The target is a putative plasmid stability protein from Cyanophyceae, or possibly one domain of it.

Target sequence: MSYSVFLAPAAERQLKKLPNKVKAQIVPILKTLTDDPHPSGSAKLKGAEDLWKIRKGAYRVIYQIQDKKLTILVVNIAHRRDVYKDKS

Starting nanobody, numbered sequentially along the chain: EVQLVESGGGLVQPGGSLRLSCAASGFDVFVYPIAWFRQAPGKEREGVSGIINIDGKSYYADSVKGRFTISSDNAKNTVYLQMNSLRPEDTAVYYCARSPTVFGPRRPFYQFNYWGKGTLVTVSS

Folding the sequences together gives this model.
Amino acid sequence: MSYSVFLAPAAERQLKKLPNKVKAQIVPILKTLTDDPHPSGSAKLKGAEDLWKIRKGAYRVIYQIQDKKLTILVVNIAHRRDVYKDKS
Amino acid sequence: EVQLVESGGGLVQPGGSLRLSCAASGFDVFVYPIAWFRQAPGKEREGVSGIINIDGKSYYADSVKGRFTISSDNAKNTVYLQMNSLRPEDTAVYYCARSPTVFGPRRPFYQFNYWGKGTLVTVSS
């Protein structure tokens, strides 16, 4: 069972701005989601419908699983400190 | 808005070379699969070559392997198709296309739904 991975507009902008070394760390996570939407180290976001997170170093990937469409929507790719700024 | 603008087509002799450009806007060519397709008169559109920059991978149809090279300049947000040793059967309108997904189950020529208007390549004596 394979999923198609989309980036929401915010996640696309965030990924574009990342240094290439960081992109190289994030890409394997996105590829893994095509075959396993719940890889080791993933966790459900509490209080949010069908949102999940995976941490890679100082970065966090937040994504939605749409099982009926076999689709993963990546909604956020951010440095952990920047996530706190968004919550202000 | 996603836009793809092809350029670099023209008339070339057999054995000659052309470089096609696909200037992209509204998205990052590093992130999304980009592919070249071609359509000759009376034929179905066929995949030629594709690039998945985020994955570091490139793909080629058997008919063009060793003659065509796909590449990108991420700073210019542009994908290129270098076409060498051109043959009359390479005559076609060449289209640049983008996948709606970053990754998916359909390997090198993903489902593509964003298209440029095409650039004509004619290989003739």

All the structures and binding effects described here were predicted by computer, and none was measured.

## Variant 1: Asp55Tyr

The first replacement was aspartate 55 to tyrosine, in the binder's CDR2. Asp55 lay against Lys31 on a target helix and formed a salt bridge with it.

Predicted affinity fell sharply relative to the starting design, which remained the running best. The variant could not be placed on the target with confidence. Tyrosine is bulky and neutral, so it probably forfeited the charge pairing without offering anything in return.

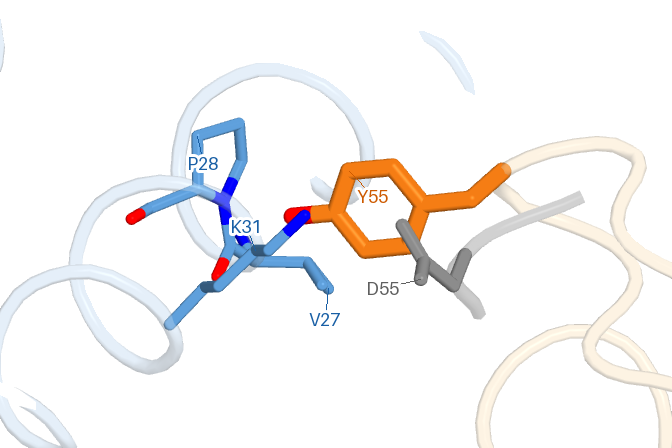
Asp55Tyr near target Val27, Pro28 and Lys31, with the old side chain in gray, the new one in orange and target residues in blue. Each close-up shows one of several predicted models, with close polar atoms joined by dashes; only those that persist from model to model count as bonds in the text.

## Variant 2: Tyr32Glu

Next came tyrosine 32 to glutamate, in CDR1. Tyr32 rested against the target's Glu12 and hydrogen bonded to it.

The replacement was predicted to be unfavorable for binding, and no reliable complex emerged. The likely problem was that a hydrogen bond donor had become a negative charge facing another negative charge.

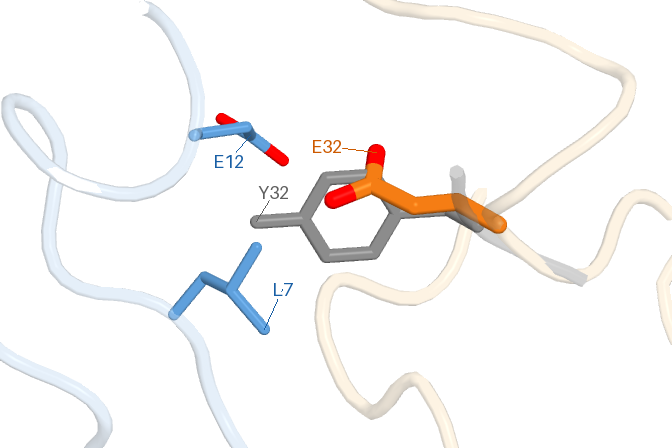
Tyr32Glu with the target's Leu7 and Glu12.

## Variant 3: Ile54Phe and Pro100Arg

This variant combined isoleucine 54 to phenylalanine in CDR2 with proline 100 to arginine in CDR3. Ile54 contacted the target's Val27, while Pro100 only grazed the target's Phe6.

With these replacements, the nanobody was predicted to rank below the running best as a binder. Its position on the target was uncertain. Either larger side chain could have crowded the interface, but the pair did not show which was responsible.

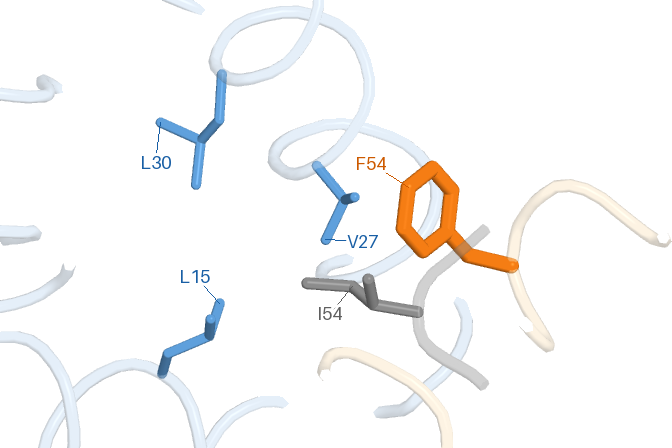
Ile54Phe with the target's Leu15, Val27 and Leu30.

## Variant 4: Val102Lys

Here the replacement was valine 102 to lysine, in CDR3. Val102 made a backbone-to-backbone hydrogen bond with Val5 in a target strand, and its side chain leaned on the target's Leu7.

Compared with the running best, the lysine produced much looser predicted binding, with no dependable binding mode. Lysine can make the same backbone bond, so the side chain was the likely cause: burying a charge among hydrophobic residues is costly.

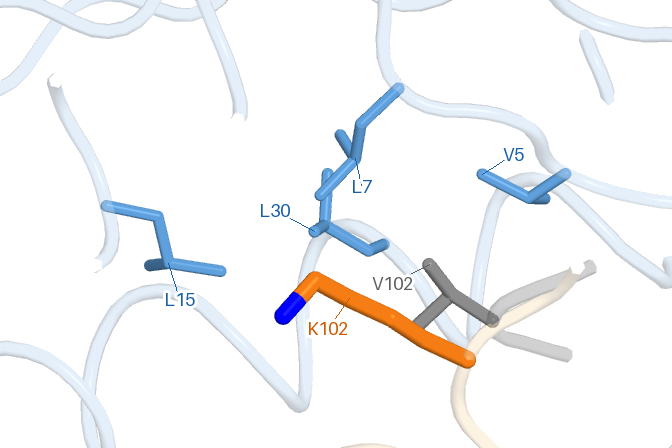
Val102Lys with the target's Val5, Leu7, Leu15 and Leu30.

## Variant 5: Gly104Leu

Further along CDR3, the replacement was glycine 104 to leucine. Gly104 brushed the target's Tyr3, Ser4 and Thr34.

This was expected to weaken binding, and the model settled on no convincing arrangement. Leucine may have needed more room than was available, or restricted a bend in the loop that glycine made easily.

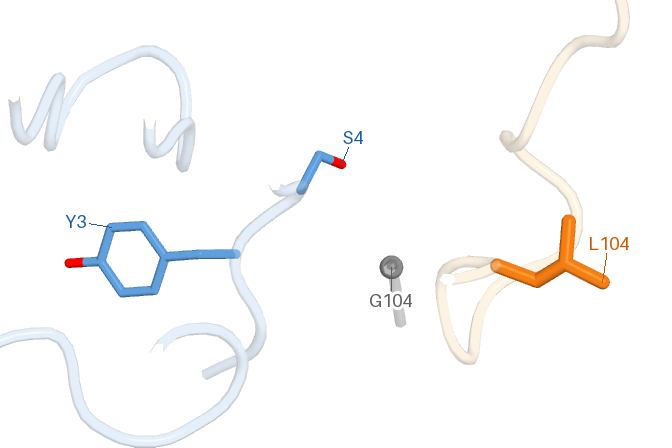
Gly104Leu with the target's Tyr3 and Ser4.

## Variant 6: Tyr32Phe and Pro100Tyr

Tyrosine 32 to phenylalanine was paired with proline 100 to tyrosine. Tyr32 supplied the hydrogen bond to the target's Glu12, and Pro100 sat at the edge of the target's Phe6.

In the prediction, this variant seemed to bind less strongly than the running best, and its placement was unreliable. Phenylalanine lacks the hydroxyl needed for that hydrogen bond, which was one plausible cause. The large ring at position 100 was another.

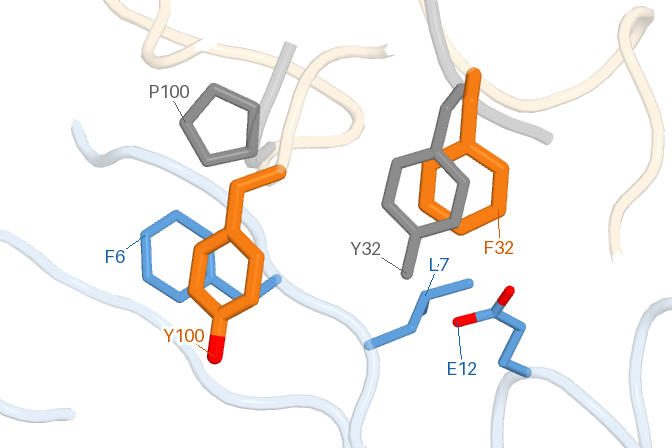
Tyr32Phe and Pro100Tyr with the target's Phe6, Leu7 and Glu12.

## Variant 7: Pro100Asn

This time the only replacement was proline 100 to asparagine. The proline made just a glancing contact with the target's Phe6.

Predicted affinity rose sharply, and this variant became the running best. Asn100 now sat firmly against Phe6. Removing proline's ring frees the backbone, which may have let CDR3 settle along the target strand. Asparagine's modest size might also have mattered, since the variants carrying arginine or tyrosine here had lost ground, although both had a second replacement.

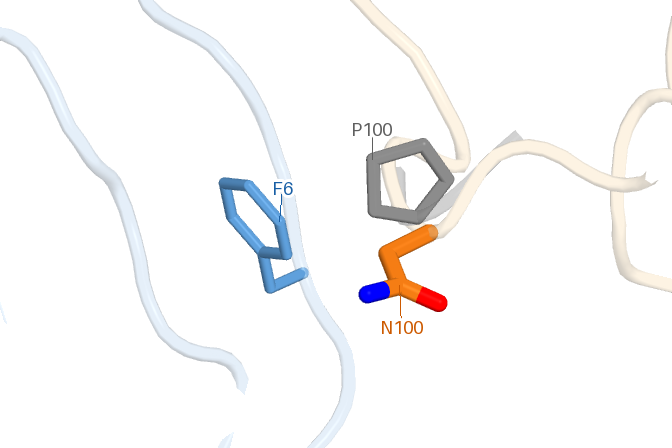
Pro100Asn with the target's Phe6.

## Variant 8: Val31Ile and Val102Ile

On the Asn100 design, valine 31 to isoleucine in CDR1 was combined with valine 102 to isoleucine in CDR3. In that design, Val31 only skimmed the target's Leu7 and Leu15. Val102 contacted Leu7 and kept its backbone bond to the target's Val5.

The pair was predicted to be favorable for binding, and both replacements joined Asn100 in the running best. Ile31 reached the target's Lys16, while Ile102 retained the old contacts and added packing against Val5. An extra carbon at each site probably filled space without changing the hydrophobic chemistry, though neither replacement was tested alone.

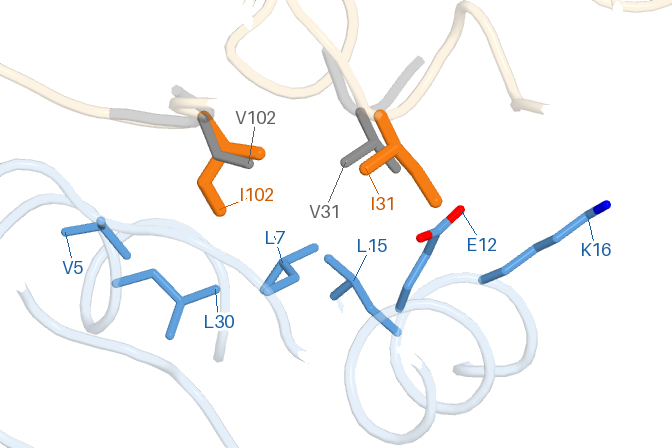
Val31Ile and Val102Ile with the target's Val5, Leu7, Glu12, Leu15, Lys16 and Leu30.

## Variant 9: Asp28Thr and Ile54Asp

The replacements were aspartate 28 to threonine in CDR1 and isoleucine 54 to aspartate in CDR2. Asp28 lightly touched the target's Lys16, and Ile54 by now lay against both Leu15 and Val27 of the target.

With these, the nanobody was predicted to rank far below the running best, and no trustworthy complex was found. Aspartate would be a poor match for the hydrophobic patch at Leu15 and Val27, but losing the negative charge near Lys16 could also have contributed.

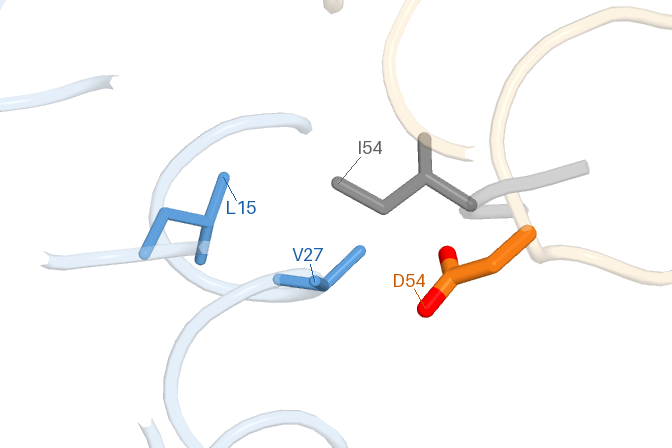
Ile54Asp, laid onto the earlier design's pose, with the target's Leu15 and Val27.

## Variant 10: Thr101Ala and Gly104Ala

Both replacements were in CDR3: threonine 101 to alanine and glycine 104 to alanine. Thr101 contacted the target's Ser4 and Phe6, while Gly104 grazed its Tyr3, Ser4 and Thr34.

The alanines produced roughly equivalent predicted binding, so the running best was unchanged. Ala101 kept Phe6 but lost Ser4, Ala104 made the same light contacts as glycine, and the binder's Pro105 gained a contact with the target's Tyr3. Position 104 apparently had room for a methyl group.

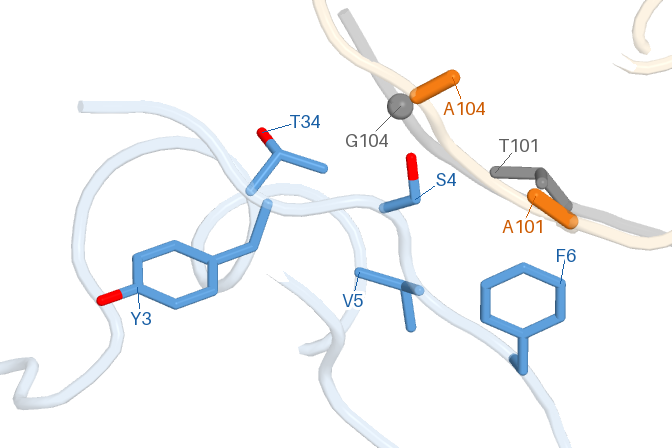
Thr101Ala and Gly104Ala with the target's Tyr3, Ser4, Val5, Phe6 and Thr34.

## Variant 11: Lys57Glu

In CDR2, the replacement was lysine 57 to glutamate. Lys57 sat close to the target's Lys31, another positive charge.

The reversal was expected to weaken binding. Glu57 formed no lasting contact with the target, and the binder's Arg107 now lay near Lys31. One like-charge pairing had thus given way to another with no new salt bridge, though that did not fully explain the decline.

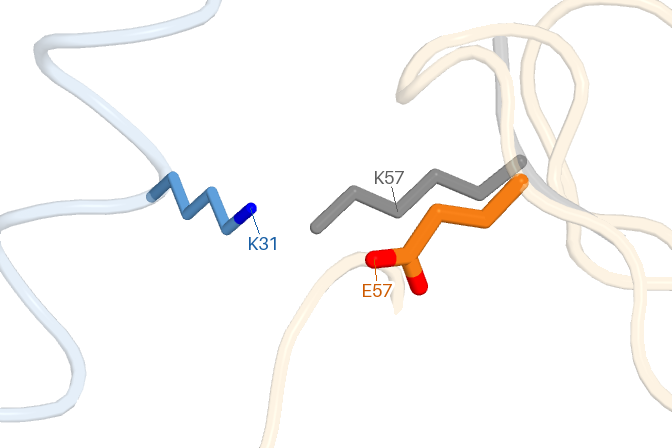
Lys57Glu with the target's Lys31.

## Variant 12: Asp28Thr and Asn113Gly

Aspartate 28 to threonine was combined with asparagine 113 to glycine in CDR3. Asp28 brushed the target's Lys16, and Asn113 had no consistent contact with the target.

This variant seemed, in the model, to bind much less strongly than the running best. Thr28 packed against Lys16, and Gly113 stayed off the target. In CDR3, Asn100 lost the target's Phe6, and Thr101 traded the target's Ser4 for Val5. Glycine may have loosened the loop, or the missing charge at position 28 may have mattered.

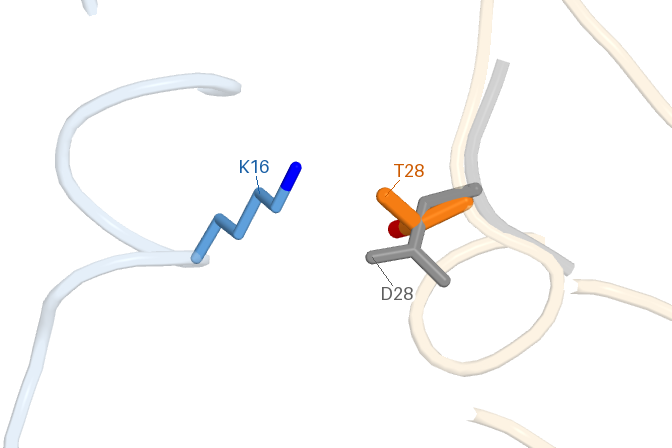
Asp28Thr with the target's Lys16.

## Variant 13: Asp55Val and Ser58Ile

This CDR2 pair was aspartate 55 to valine and serine 58 to isoleucine. Asp55 held the salt bridge to the target's Lys31, whereas Ser58 made no regular contact with the target.

Predicted affinity fell steeply relative to the running best. Val55 only grazed the target's Val27, and Ile58 found no partner. The binder's Lys57 was no longer close to Lys31, but any relief from repulsion was apparently outweighed. As with tyrosine at position 55, the lost salt bridge was the leading suspect.

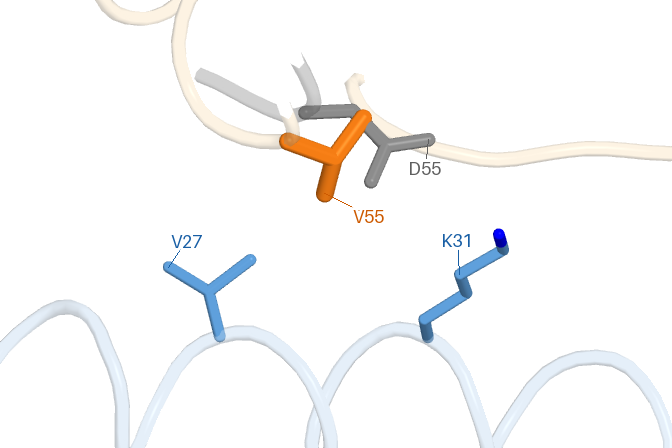
Asp55Val with the target's Val27 and Lys31.

## Variant 14: Asp28Thr and Asp55Val

Aspartate 28 to threonine and aspartate 55 to valine were then made together. Asp28 lay at the edge of the target's Lys16, and Asp55 paired with the target's Lys31.

The combination was predicted to be strongly unfavorable for binding. Thr28 had no stable contact, Val55 just reached the target's Val27, and the binder's Thr101 lost the target's Ser4. Removing two negative charges probably suited this lysine-bearing surface poorly.

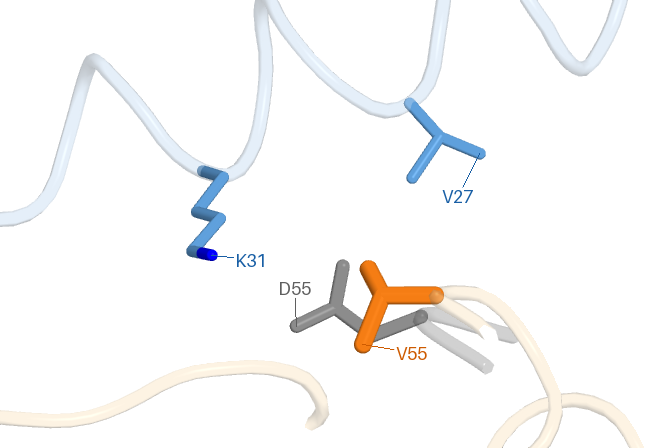
Asp55Val with the target's Val27 and Lys31.

## Variant 15: Thr101Gly and Gly104Phe

The replacements were threonine 101 to glycine and glycine 104 to phenylalanine. Thr101 rested on the target's Ser4 and Phe6, and Gly104 lightly touched its Tyr3, Ser4 and Thr34.

With this pair, the nanobody was predicted to rank below the running best. Gly101 only skimmed the target's Val5 and Phe6, and Phe104 made no sustained contact.

Elsewhere, the binder's Phe30 gained the target's Lys16, and Ile31 gained the target's Leu7 and Glu12. However, Tyr32 lost both its hydrogen bond and its packing with Glu12, and Asp55 stopped packing against the target's Lys31. Changes across all three loops suggested that the whole binder had shifted.

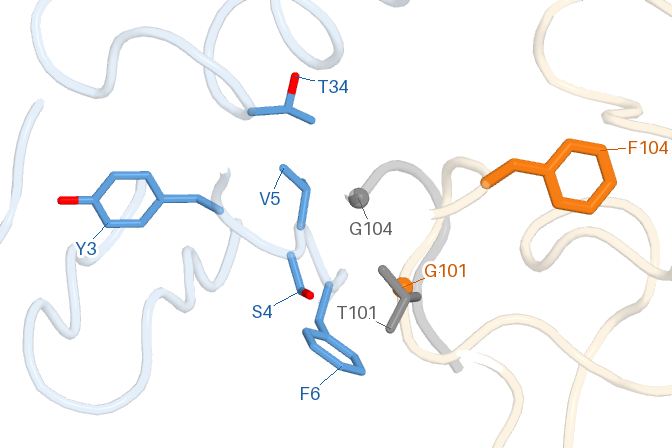
Thr101Gly and Gly104Phe with the target's Tyr3, Ser4, Val5, Phe6 and Thr34.

## Variant 16: Thr101Ala and Gln111Asp

Threonine 101 to alanine came with glutamine 111 to aspartate, also in CDR3. Thr101 contacted the target's Ser4 and Phe6, and Gln111 just reached Ser4.

The pair produced about the same predicted binding as the running best and was not carried forward. Ala101 again kept only Phe6, while Asp111 grazed Ser4 as glutamine had. Neither the threonine hydroxyl nor the glutamine side chain appeared essential.

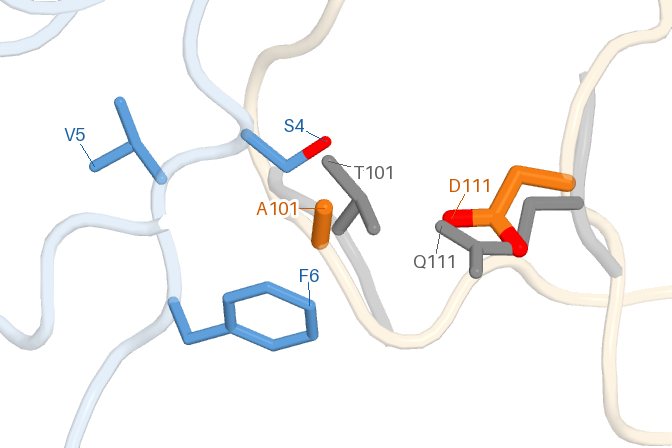
Thr101Ala and Gln111Asp with the target's Ser4, Val5 and Phe6.

## Variant 17: Thr101Tyr and Phe103Ile

Threonine 101 to tyrosine was paired with phenylalanine 103 to isoleucine. Thr101 lay against the target's Ser4 and Phe6. Phe103 made a backbone hydrogen bond to the target's Val5 and nestled against its Val5, Val27, Leu30 and Lys31.

These replacements were expected to leave binding about as it was, and the running best stood. Tyr101 kept both contacts. Ile103 retained the backbone bond, Val5 and Leu30, but exchanged Val27 and Lys31 for the target's Thr34.

The binder's Ile31 also gained the target's Leu15 and Lys23, while Pro105 lost the target's Ser2. Gains and losses may have balanced, with position 103 still hydrophobic and the backbone pairing intact.

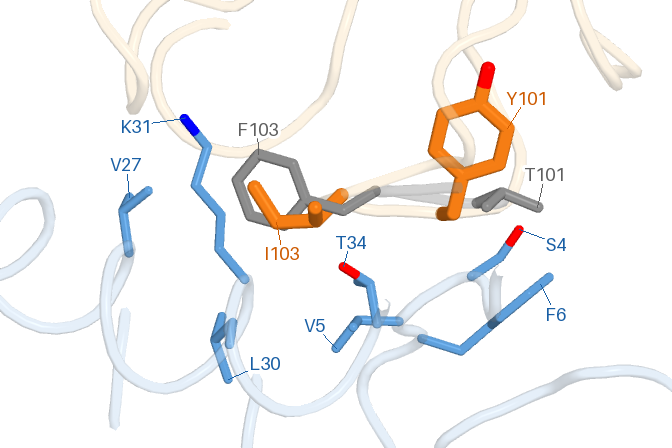
Thr101Tyr and Phe103Ile with the target's Ser4, Val5, Phe6, Val27, Leu30, Lys31 and Thr34.

## Variant 18: Asp28Tyr and Lys57Arg

This variant carried aspartate 28 to tyrosine and lysine 57 to arginine. Asp28 grazed the target's Lys16, and Lys57 was near the target's Lys31.

It seemed to bind less strongly than the running best in the prediction. Tyr28 lay against Lys16, and Arg57 preserved the like-charge pairing with Lys31. The added packing may not have made up for aspartate's charge, but the two replacements could not be judged separately.

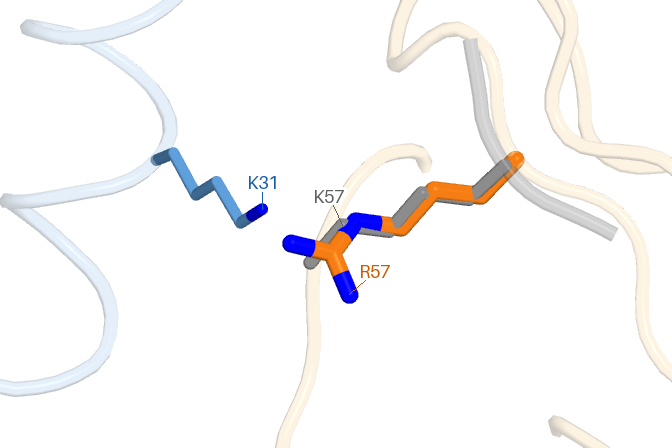
Lys57Arg with the target's Lys31.

## Variant 19: Asp55Glu and Lys57Ser

The replacements were aspartate 55 to glutamate and lysine 57 to serine. Asp55 formed the salt bridge with the target's Lys31, and Lys57 placed a positive charge nearby.

Predicted affinity fell relative to the running best. Glu55 kept both the salt bridge and the packing, while Ser57 had no persistent contact with the target. With the attraction preserved and a repulsion removed, the contacts did not explain this result.

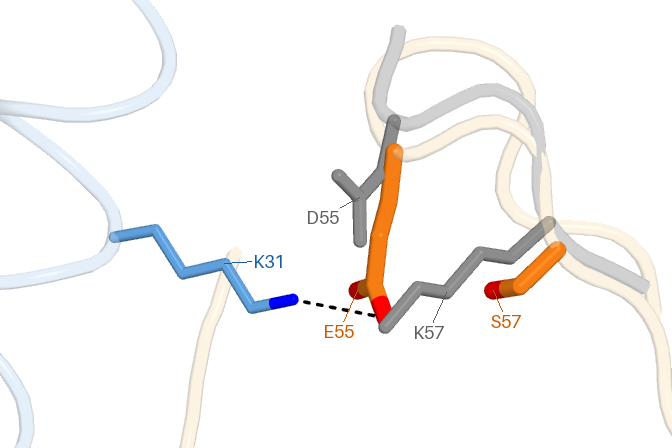
Asp55Glu and Lys57Ser with the target's Lys31.

## The design and the target's preferences

The best design overall was variant 8, carrying Val31Ile, Pro100Asn and Val102Ile. It was predicted to bind far better than the starting nanobody, with a confidently modelled interface.

Final sequence: EVQLVESGGGLVQPGGSLRLSCAASGFDVFIYPIAWFRQAPGKEREGVSGIINIDGKSYYADSVKGRFTISSDNAKNTVYLQMNSLRPEDTAVYYCARSNTIFGPRRPFYQFNYWGKGTLVTVSS

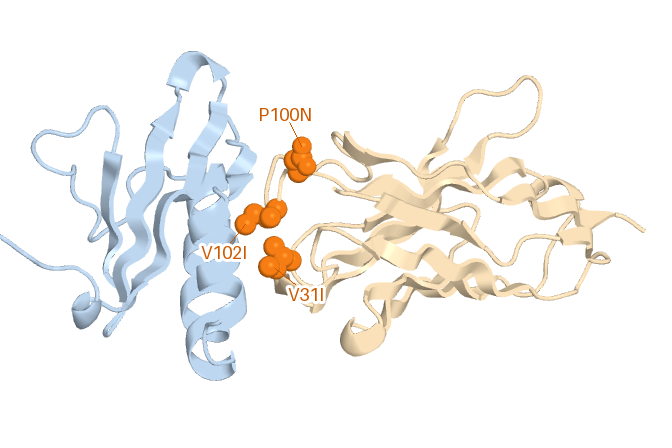
The final complex, with the target in pale blue, the binder in pale orange and side chains that differ from the start as orange spheres.

The predictions favored a CDR3 lying along the target's Ser4 to Leu7 strand, with binder positions 102 and 103 hydrogen bonded to the backbone of Val5. Hydrophobic side chains suited both: isoleucine at 102, and phenylalanine at 103, or isoleucine there when paired with Tyr101. Asparagine at 100, against the target's Phe6, gave the largest predicted gain. Position 101 accepted alanine, threonine or tyrosine, while 104 did best with glycine or alanine.

On the target's helices, the predictions favored binder Asp55 paired with Lys31, binder Tyr32 hydrogen bonded to Glu12, and isoleucines at binder positions 31 and 54, facing Lys16 and the Leu15 and Val27 patch respectively. They also favored keeping the binder's Asp28 and Lys57 despite their unpromising contacts. Every variant that replaced either did worse, although Asp28 was never changed alone.

The predictions argued against a neutral residue at 55, an acid at 32, lysine at 102 and bulk at 104. On the weaker evidence of paired replacements, they also discouraged aspartate at 54 and large side chains at 100.